The target is the sulfur carrier protein FdhD from Lewinellaceae. Its site is a surface of helices and adjoining loops, where nonpolar side chains lie among acidic and other polar groups.

Target sequence: MDPNFPGSKDQTIHRFSRRGTEEVTDKLAVEEPLEIALLVGGRRRVAAVTMRTPGRDRDLAIGFLFTEGLLPPGQRLGGGALVPGNSLELPWPEQLPLDLRPLDRHTYTSSSCGVCGKTSVEQVYQALPFPDDTRRWRVPVDLLYALPDRLREAQQLFDRTGGIHAAGLFDLSGHLLHLAEDVGRHNALDKLIGHFHQRDALPLYRSILVLSGRASFELLQKAAMAGIGCVLSVGAPSSLAVELTGEQGITLCGFVKPESLNCYSHPGRITHSPTPETLTPPPCPAN

The starting design is an 89-residue minibinder that meets the site with two helices.

Starting sequence: DDSSSSASDRAELAALDRSIQKNQRRLAAVRAAADAASGSDDDDDDDDDDDDDDSRRYSRDYYRYWIRVLRRMLRILRRFRRRLRRRIS

Folding the sequences together gives this model.
């Protein structure tokens, strides 16, 4: 086993078929607790315990802290060490505010969807220097058809574990920018987001997220936080997920196959394969 | 009278409330970061490029994306909460 990929384990299993039973070796994804702890002025504070696949634990922790609202975008943390007992200890700068009391009331973070509420409906009239057109790009549907297979191929090269969830981020040419994997769908996406947060790459305006599982409402909130404009997922989303992506300008697709997909929001971002003549912009006027 | 449908709706309402609280925390964190990064309302201090600090200095405009996203998200969640409350009643 490659010690740089602690996320899988060989297991002898029994395969049943109409021909009988045979023993075969299969690779299983590891699921172990990770404690995320913050060191604030020499004091140790536990932020969460999550069941995850080992590997990329710093990415997971940073993504979790960002998506839980503790770590703002653009604020990096230095250092960090995985200590015995599956604990990641992250130095927290004393000048950075930290309030763990309102964090969801549970020490475990599950991979299942969760949602909480408080008041004040507000319309935001935007006069921002970031125009909304940063996510107004378009993408040919034939590109989208190809991405789930590209994700699966990348998984087979790097981890080779069946049954693990993946989040892959692709550029608008269909090249894989980063792949993250975990037994939990939310952890896989937090690893991905944490990777880019640490590199000051958020928001990810011109990108396509491919999920190996269903796009829960919480996953789509995380995608919106990351700045992702297009999400491909398995199966049908809920009505809440469709309304969220509709309001946030995210193109949401499911049931993506080599020659078909369902688009649930913002289909105008998707084009059919253009001809070269229609892609050439007209020459600038001679003035 | 409790039915399985009513218990499921109450669980969904609790999940919506948790999401609204989470997004309120996200918004507060982004607003705090925007205030610290700009410093423009206080003065034009030497907003240092703090090279020894791993945090990067960003303009207030950088944070406006997230403020917009989070306000929209709260609007959506509160609308869904109102719909669910009507269904339960």
């Amino acid at each position: 086993m490659d010690p740089n990929f602690p996320g899988s384990k060989d297991q002898t299993i029994h395969r049943f078929s109409r021909r009988g039973t045979e023993e075969v070796t299969d690779k299983l994804a590891v699921e172990e607790p990770l404690e995320i702890a913050l060191l604030v002025g020499g004091r140790r504070r536990v932020a969460a315990v999550t069941m995850r696949t080992p590997g990329r634990d710093r990415d997971l922790a940073i993504g979790f802290l960002f998506t839980e609202g503790l770590l703002p975008p653009g604020q990096r943390l230095g250092g960090g060490a995985l200590v015995p007992g599956n604990s990641l200890e992250l130095p927290w700068p004393e000048q950075l505010p930290l309030d763990l009391r309102p964090l969801d009331r549970h020490t475990y973070t599950s991979s299942s969807c969760g949602v909480c509420g408080k008041t004040s409906v507000e319309q935001v009239y935007q006069a921002l220097p970031f125009p909304d057109d940063t996510r107004r790009w378009r993408v040919p549907v034939d590109l989208l058809y190809a991405l789930p297979d590209r994700l699966r191929e990348a998984q087979q090269l790097f981890d080779r574990t069946g049954g693990i969830h993946a989040a892959g981020l692709f550029d608008l040419s269909g090249h894989l920018l980063h792949l993250a994997e975990d037994v939990g769908r939310h952890n896989a996406l937090d690893k991905l987001i944490g990777h880019f947060h640490q590199r000051d790459a958020l928001p990810l305006y011109r990108s396509i997220l491919v999920l190996s599982g269903r796009a829960s409402f919480e996953l789509l909130q995380k995608a919106a936080m990351a700045g992702i404009g297009c999400v491909l997922s398995v199966g049908a989303p809920s009505s809440l997920a469709v309304e969220l992506t509709g309001e946030q300008g995210i193109t949401l697709c499911g049931f993506v196959k080599p020659e078909s997909l369902n688009c649930y929001s913002h289909p105008g971002r998707i084009t059919h394969s253009p001809t070269p003549e229609t892609l050439t912009p007209p020459p600038c006027p001679a003035n | 009278d409790d039915s399985s449908s009513s218990a499921s709706d109450r669980a969904e309402l609790a999940a919506l409330d948790r999401s609204i609280q989470k997004n309120q925390r996200r918004l507060a964190a982004v607003r705090a970061a925007a205030d610290a990064a700009s410093g423009s309302d206080d003065d034009d201090d030497d907003d240092d490029d703090d090279d020894d600090d791993d945090s990067r200095r960003y303009s207030r405009d950088y944070y406006r994306y997230w403020i917009r996203v989070l306000r929209r998200m709260l609007r959506i969640l509160r609308r869904f909460r109102r719909r669910l409350r009507r269904r339960i009643s």

Nothing here is measured in a laboratory: the structures and the effects of mutations are all computed. Each step is made on, and compared with, the best design so far. Target residues are labelled as such, and all others belong to the binder.

## Step 1: position 15

The predicted effect on binding of asparagine in place of Ala15 is detrimental. Neither residue, on the first helix, holds a steady contact with the target. The binder shifts, parting Arg25 from target Pro102 and Arg26 from target Met225, despite some new contacts along the second helix. Asparagine's lower helix propensity may be responsible. Ala15 stays.

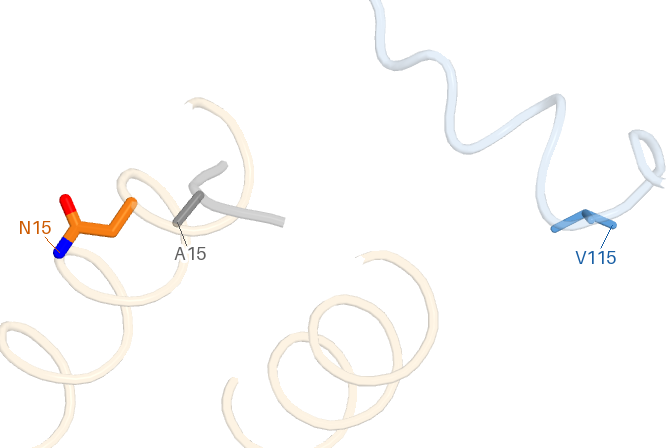
Asparagine in place of Ala15 is shown with target Val115, with the old side chain gray, the new one orange and the target blue. Throughout, dashed lines are the polar contacts of just the one model drawn; a bond that most other predictions lack is treated as absent in the text.

## Step 2: positions 24 and 65

In silico, glutamate in place of Gln24 and phenylalanine in place of Tyr65 should greatly lower affinity for the target. Gln24 has no steady partner. Tyr65, on the second helix, lies against target Pro203, Tyr205 and Gly227 and hydrogen-bonds to the backbone of target Ala224. Losing its hydroxyl is a plausible cause, but the variant cannot be placed reliably, and Glu24 may contribute. Neither mutation is kept.

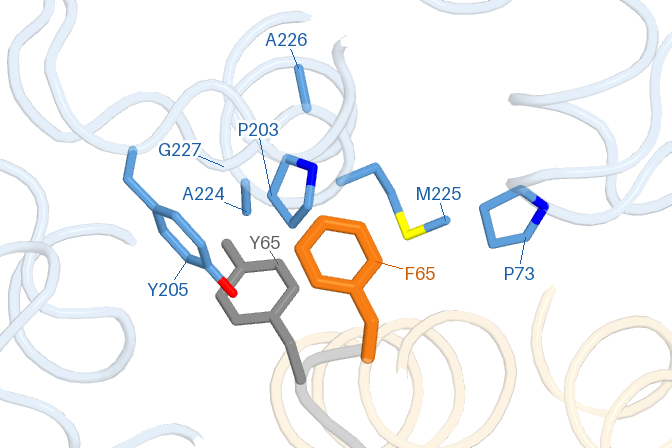
Phenylalanine in place of Tyr65 is overlaid on the earlier pose, with target Pro203, Tyr205, Ala224 and Gly227.

## Step 3: positions 15, 76 and 77

With methionine in place of both Ala15 and Ile76, and tyrosine in place of Leu77, the modelled interaction roughly keeps the strength of the best design so far. Met15 finds no lasting partner. On the second helix, Met76 extends its packing to target Phe217, and Tyr77 adds a hydrogen bond to target Gln221. As the pose shifts, Asn23 loses its bond to that glutamine and Met73 leaves target Leu244, so gains and losses may cancel. The starting design stands.

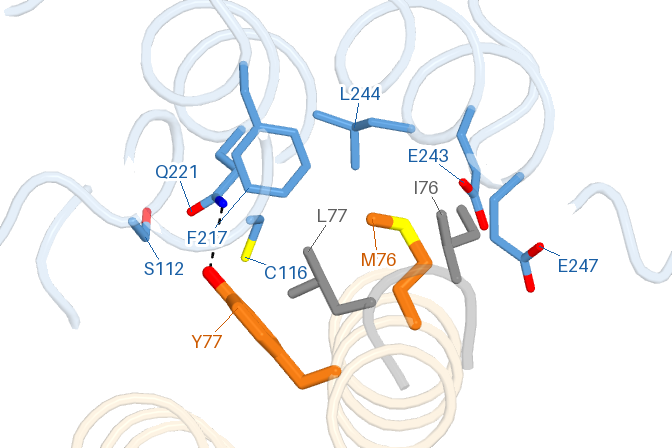
Methionine in place of Ile76 and tyrosine in place of Leu77 appear with target Phe217, Gln221, Leu244 and Glu247.

## Step 4: positions 62 and 76

The computed effect on binding of tryptophan in place of Tyr62 and tyrosine in place of Ile76 is strongly detrimental. Beforehand, Tyr62 touches target Pro73 and bonds to the backbone of target Leu202, while Ile76 rests on target Leu244 and Glu247. Both replacements are bulkier and might crowd the interface, though the variant's pose is too uncertain to tell. Both are dropped.

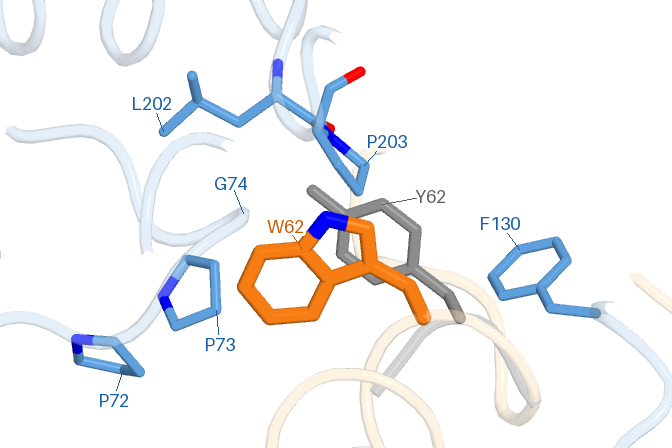
Tryptophan in place of Tyr62 is overlaid on the earlier pose, with target Pro73, Gly74 and Leu202.

## Step 5: positions 56 and 79

In silico, glutamine in place of Arg56 and lysine in place of Arg79 should lower affinity. Gln56 gives up a salt bridge to target Asp200. Lys79 still pairs with target Glu243 but no longer with target Glu247, and Tyr65 loses its bond to the target backbone. These acidic patches may prefer arginine, whose broad charged group can span neighboring carboxylates. Both arginines remain.

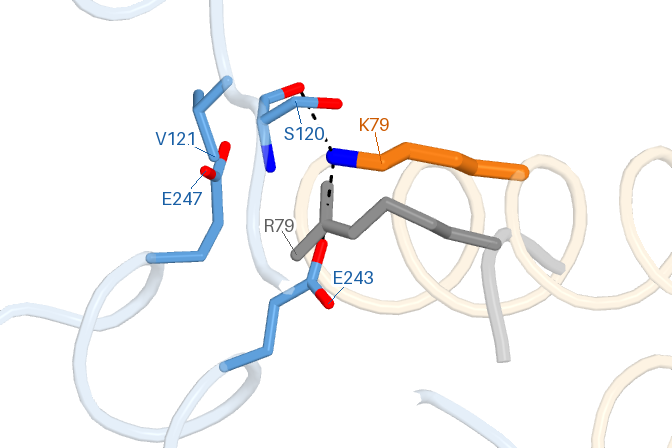
Lysine in place of Arg79 is shown with target Glu243 and Glu247.

## Step 6: positions 18, 29 and 65

With glutamine in place of both Arg18 and Tyr65, and aspartate in place of Ala29, the predicted interaction loses much strength against the best design so far. No dependable pose emerges. Arg18 has no steady contact to lose, but Asp29 brings a charge to a position that grazes target Gly69 and Pro72. Gln65 removes the ring that lies on target Pro203 and Tyr205. Together with step 2, this suggests that Tyr65 matters, although neither step isolates it. The variant is set aside.

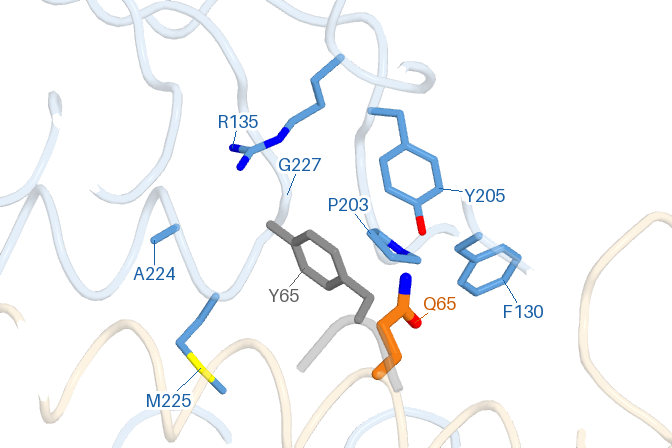
Glutamine in place of Tyr65 is overlaid on the earlier pose, with target Pro203, Tyr205 and Ala224.

## Step 7: positions 26, 71 and 77

The predicted effect on binding of methionine in place of Arg26, leucine in place of Arg71 and tyrosine in place of Leu77 is favorable. Arg26, on the first helix, hydrogen-bonds to target Gln221 and the backbone of target Thr67. In a shifted pose, Met26 instead nestles among target Phe66, Pro72, Pro73 and Met225 and forms a backbone hydrogen bond with target Gly69. A flexible, uncharged chain plausibly suits these nonpolar neighbors.

Where Arg71 only brushes target Glu122, Leu71 lies along target Glu122, Tyr125 and Gln126. Tyr77 keeps contact with target Phe217 and bonds to target Gln221, as in the neutral step 3. No single mutation can take the credit, and all three are carried forward.

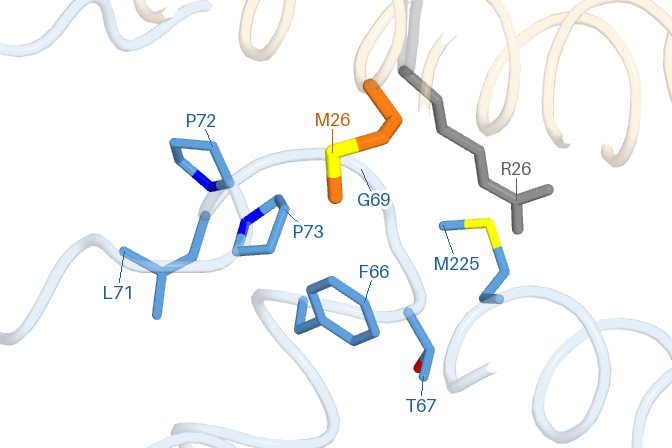
Methionine in place of Arg26 appears with target Phe66, Gly69, Pro72, Pro73 and Met225.

## Step 8: positions 25 and 64

In silico, lysine in place of Arg25 and valine in place of Arg64 should not appreciably alter affinity. Arg25's salt bridge and backbone bond to target Glu68 give way to Lys25 packing against target Asp99. Val64 touches target Tyr125, as the arginine does. Elsewhere, Arg56 regains its salt bridge to target Asp200, perhaps compensating. Neither mutation is adopted.

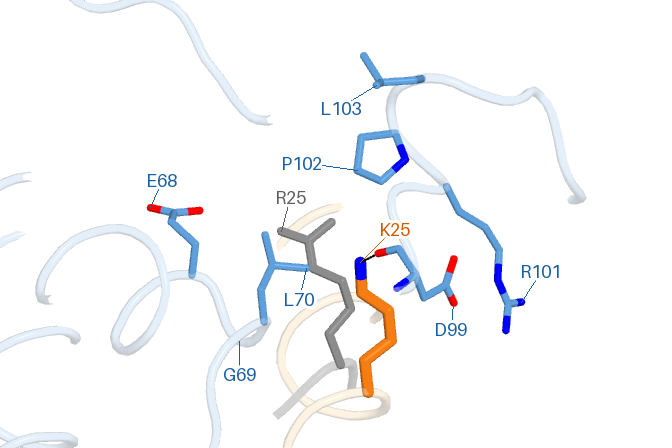
Lysine in place of Arg25 is shown with target Glu68, Gly69 and Asp99.

## Step 9: positions 19, 22 and 81

With threonine in place of Ser19, glutamate in place of Lys22 and leucine in place of Arg81, the modelled interaction is far weaker than that of the best design so far. Lys22 forms a salt bridge with target Glu68, whereas Glu22 sets a like charge beside it, making repulsion a likely cause. Thr19 also trades a hydrogen bond to target Gln221 for packing, and Arg31 loses its salt bridge to target Glu122. Position 81 has no steady contact either way. All three are discarded.

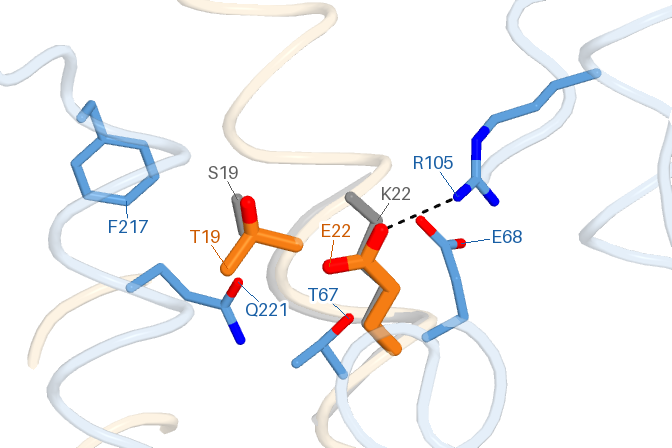
Glutamate in place of Lys22 and threonine in place of Ser19 appear with target Glu68, Phe217 and Gln221.

## Step 10: positions 58 and 63

The computed effect on binding of glutamine in place of Tyr58 and threonine in place of Tyr63 is about neutral. Tyr58 bonds to the backbone of target Gly74, and Tyr63 skims target Pro73. Their smaller replacements hold neither contact, and the first helix rearranges its bonds. Both rings thus seem dispensable, but the best design so far is unchanged.

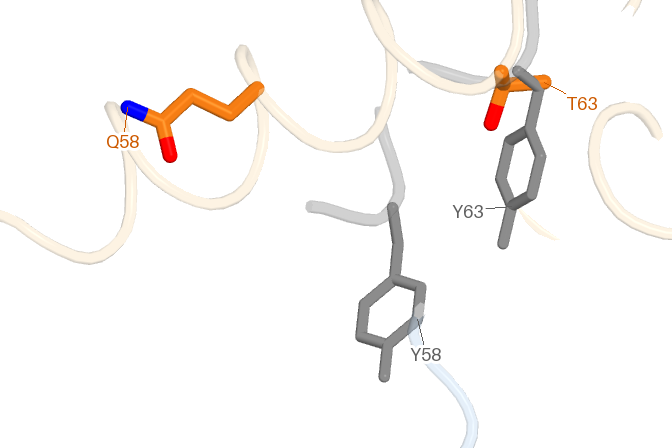
Glutamine in place of Tyr58 and threonine in place of Tyr63 are shown with the earlier binder overlaid on the new pose.

## Step 11: position 69

In silico, leucine in place of Val69 should raise affinity for the target. Val69, midway along the second helix, touches target Phe130 and makes a backbone hydrogen bond to target Gln248. Leu69 loses the bond but reaches target Met225 as well as the phenylalanine. Ile76 now meets target Gln248, while Met26 leaves target Met225. The gain belongs to this one mutation and probably reflects leucine's longer nonpolar reach, perhaps also its higher helix propensity. Leu69 is carried forward.

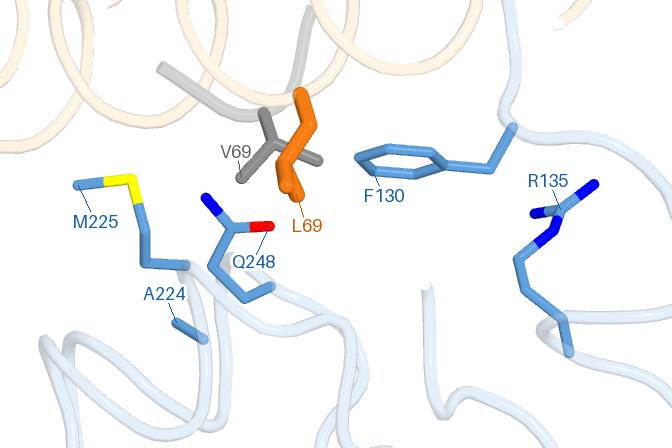
Leucine in place of Val69 is shown with target Phe130, Met225 and Gln248.

## Step 12: positions 62 and 66

With leucine in place of Tyr62 and tyrosine in place of Trp66, the predicted interaction gains strength over the best design so far. Position 62 exchanges a bond to the backbone of target Gly74 for packing against target Pro73. Tyr66 retains tryptophan's contacts with target Phe66, Pro73 and Pro203, releases target Leu202 and bonds to the backbone of target Met225. Met26 also returns to that methionine. Smaller side chains may fit this proline-rich surface better, consistent with step 4, though their separate effects are unknown. Both are carried forward.

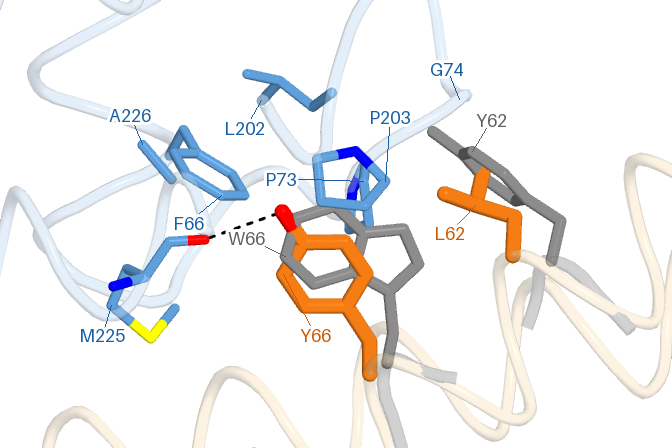
Tyrosine in place of Trp66 and leucine in place of Tyr62 appear with target Phe66, Pro73, Pro203 and Met225.

## Step 13: positions 21 and 58

The predicted effect on binding of alanine in place of Gln21 and arginine in place of Tyr58 is essentially neutral. Position 21 switches from target Tyr108 to target Leu103. Arg58 lacks the bond that Tyr58 now makes to the backbone of target Asp200, again suggesting that this tyrosine contributes little. Neither mutation is kept.

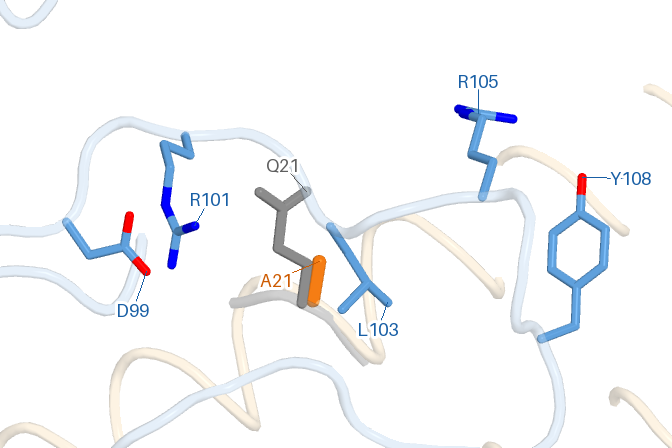
Alanine in place of Gln21 is shown with target Leu103 and Tyr108.

## Step 14: positions 66, 76 and 83

In silico, isoleucine in place of Tyr66, arginine in place of Ile76 and glutamate in place of Arg83 should sharply lower affinity. The variant has no trustworthy pose, so explanations rest on the earlier contacts. Ile66 lacks tyrosine's ring and hydroxyl, Arg76 replaces compact packing against target Glu247 and Gln248, and Glu83 reverses a charge paired with target Glu243. Any of these could be costly, and none is retained.

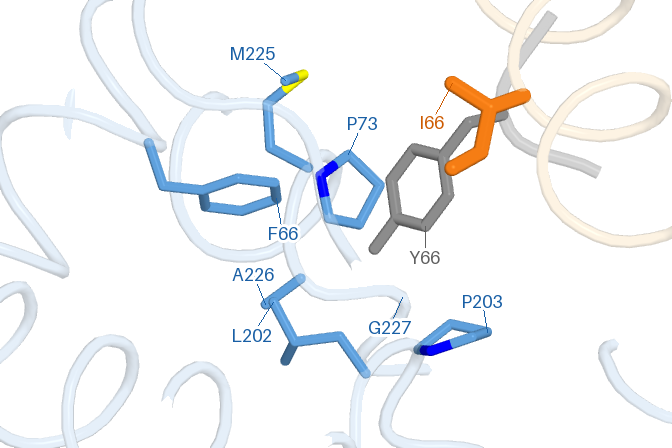
Isoleucine in place of Tyr66 is overlaid on the earlier pose, with target Phe66, Pro73, Pro203 and Met225.

## Step 15: positions 17, 25 and 80

With glutamate in place of Asp17, phenylalanine in place of Arg25 and glutamine in place of Phe80, the modelled interaction loses strength against the best design so far. Glu17 hardly reaches the target. Phe25 lies on target Asp99, Arg101 and Pro102, but its ring cannot reproduce arginine's bonds to the backbones of target Glu68 and Asp99. Gln80 bonds to target Glu243 but loses target Leu244. Lost hydrogen bonds at 25 and reduced nonpolar packing at 80 may both matter. The mutations are dropped.

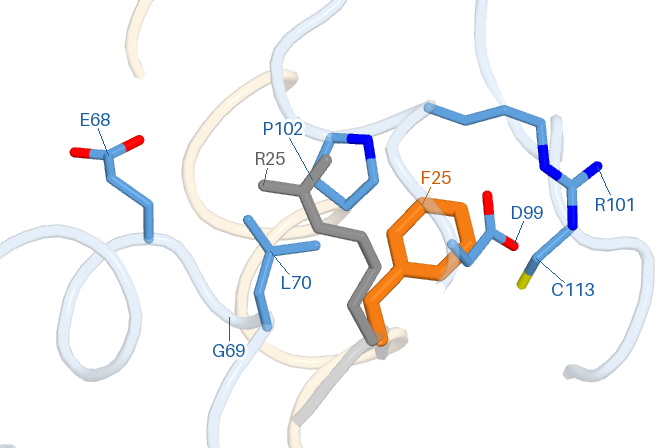
Phenylalanine in place of Arg25 appears with target Glu68, Asp99, Arg101 and Pro102.

## Step 16: positions 17, 24 and 45

The computed effect on binding of glutamate in place of both Asp17 and Gln24, with glycine in place of Asp45, is about neutral. Glu17 picks up target His106, position 24 stays at the fringe near target Ser112, and loop position 45 remains without a steady partner. Tolerance of both glutamates hints that their companion mutations cause the losses in steps 2 and 15. The variant is not adopted.

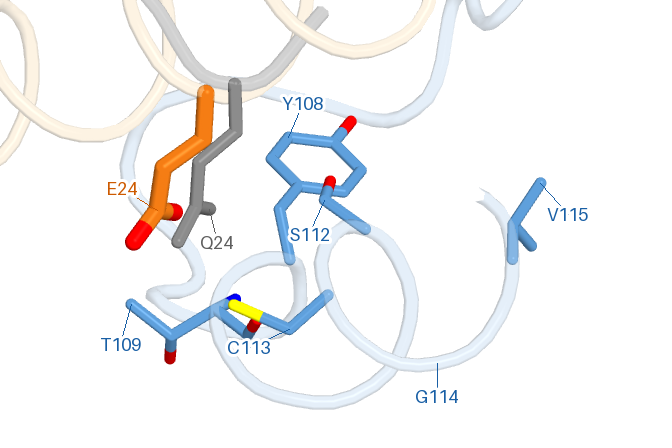
Glutamate in place of Gln24 is shown with target Tyr108, Ser112 and Val115.

## Step 17: positions 17, 68 and 71

In silico, alanine in place of Asp17, lysine in place of Arg68 and isoleucine in place of Leu71 should leave affinity about the same. Arg68 stretches across target Tyr125, Leu128, Pro129 and Phe130, whereas Lys68 keeps only the tyrosine. Possibly offsetting this, Ala17 meets target Tyr108, and position 71 moves from target Gln126 onto target Val121, Glu122 and Tyr125. None is carried forward.

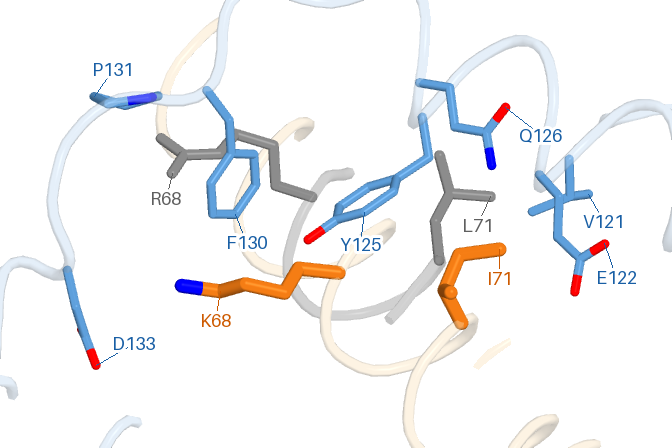
Lysine in place of Arg68 and isoleucine in place of Leu71 appear with target Val121, Glu122, Tyr125 and Phe130.

## What the target favors

The best design overall comes from step 12 and is predicted to bind far better than the start. It carries Met26, Leu62, Tyr66, Leu69, Leu71 and Tyr77.

Final sequence: DDSSSSASDRAELAALDRSIQKNQRMLAAVRAAADAASGSDDDDDDDDDDDDDDSRRYSRDLYRYYIRLLLRMLRIYRRFRRRLRRRIS

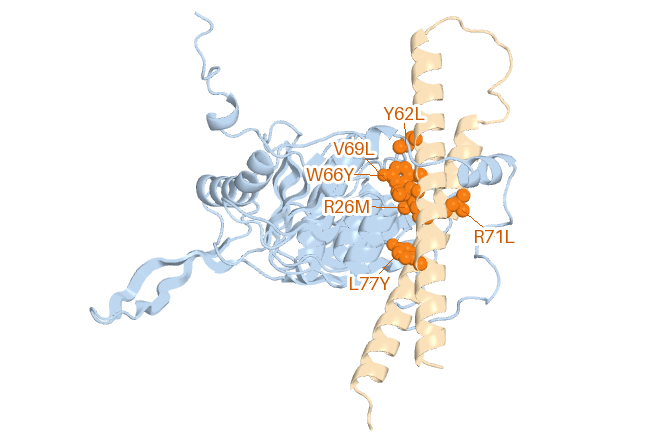
The final complex shows the target in pale blue and the binder in pale orange, with side chains that differ from the start as orange spheres.

The predictions favor a nonpolar center, with Met26, Leu69, Leu70 and Met73 around target Met225, flanked by Leu62 on target Pro73 and Leu71 on target Gln126. They favor tyrosines at 66 and 77, which both pack and hydrogen-bond, and the retention of Tyr65, Ile76 and Phe80. Around this center, they favor Lys22, Arg79 and Arg83 facing target Glu68, Glu247 and Glu243 respectively, and a basic side chain at 25. Positions 17, 21, 58 and 63 appear tolerant.

The predictions disfavor acidic residues opposite those glutamates, loss of the aromatic rings at 65, 66 and 80, added aromatic bulk at 62 and 76, and asparagine at 15. Only Leu69 and Asn15 are tested alone, so the other preferences are inferred from grouped mutations and modelled contacts.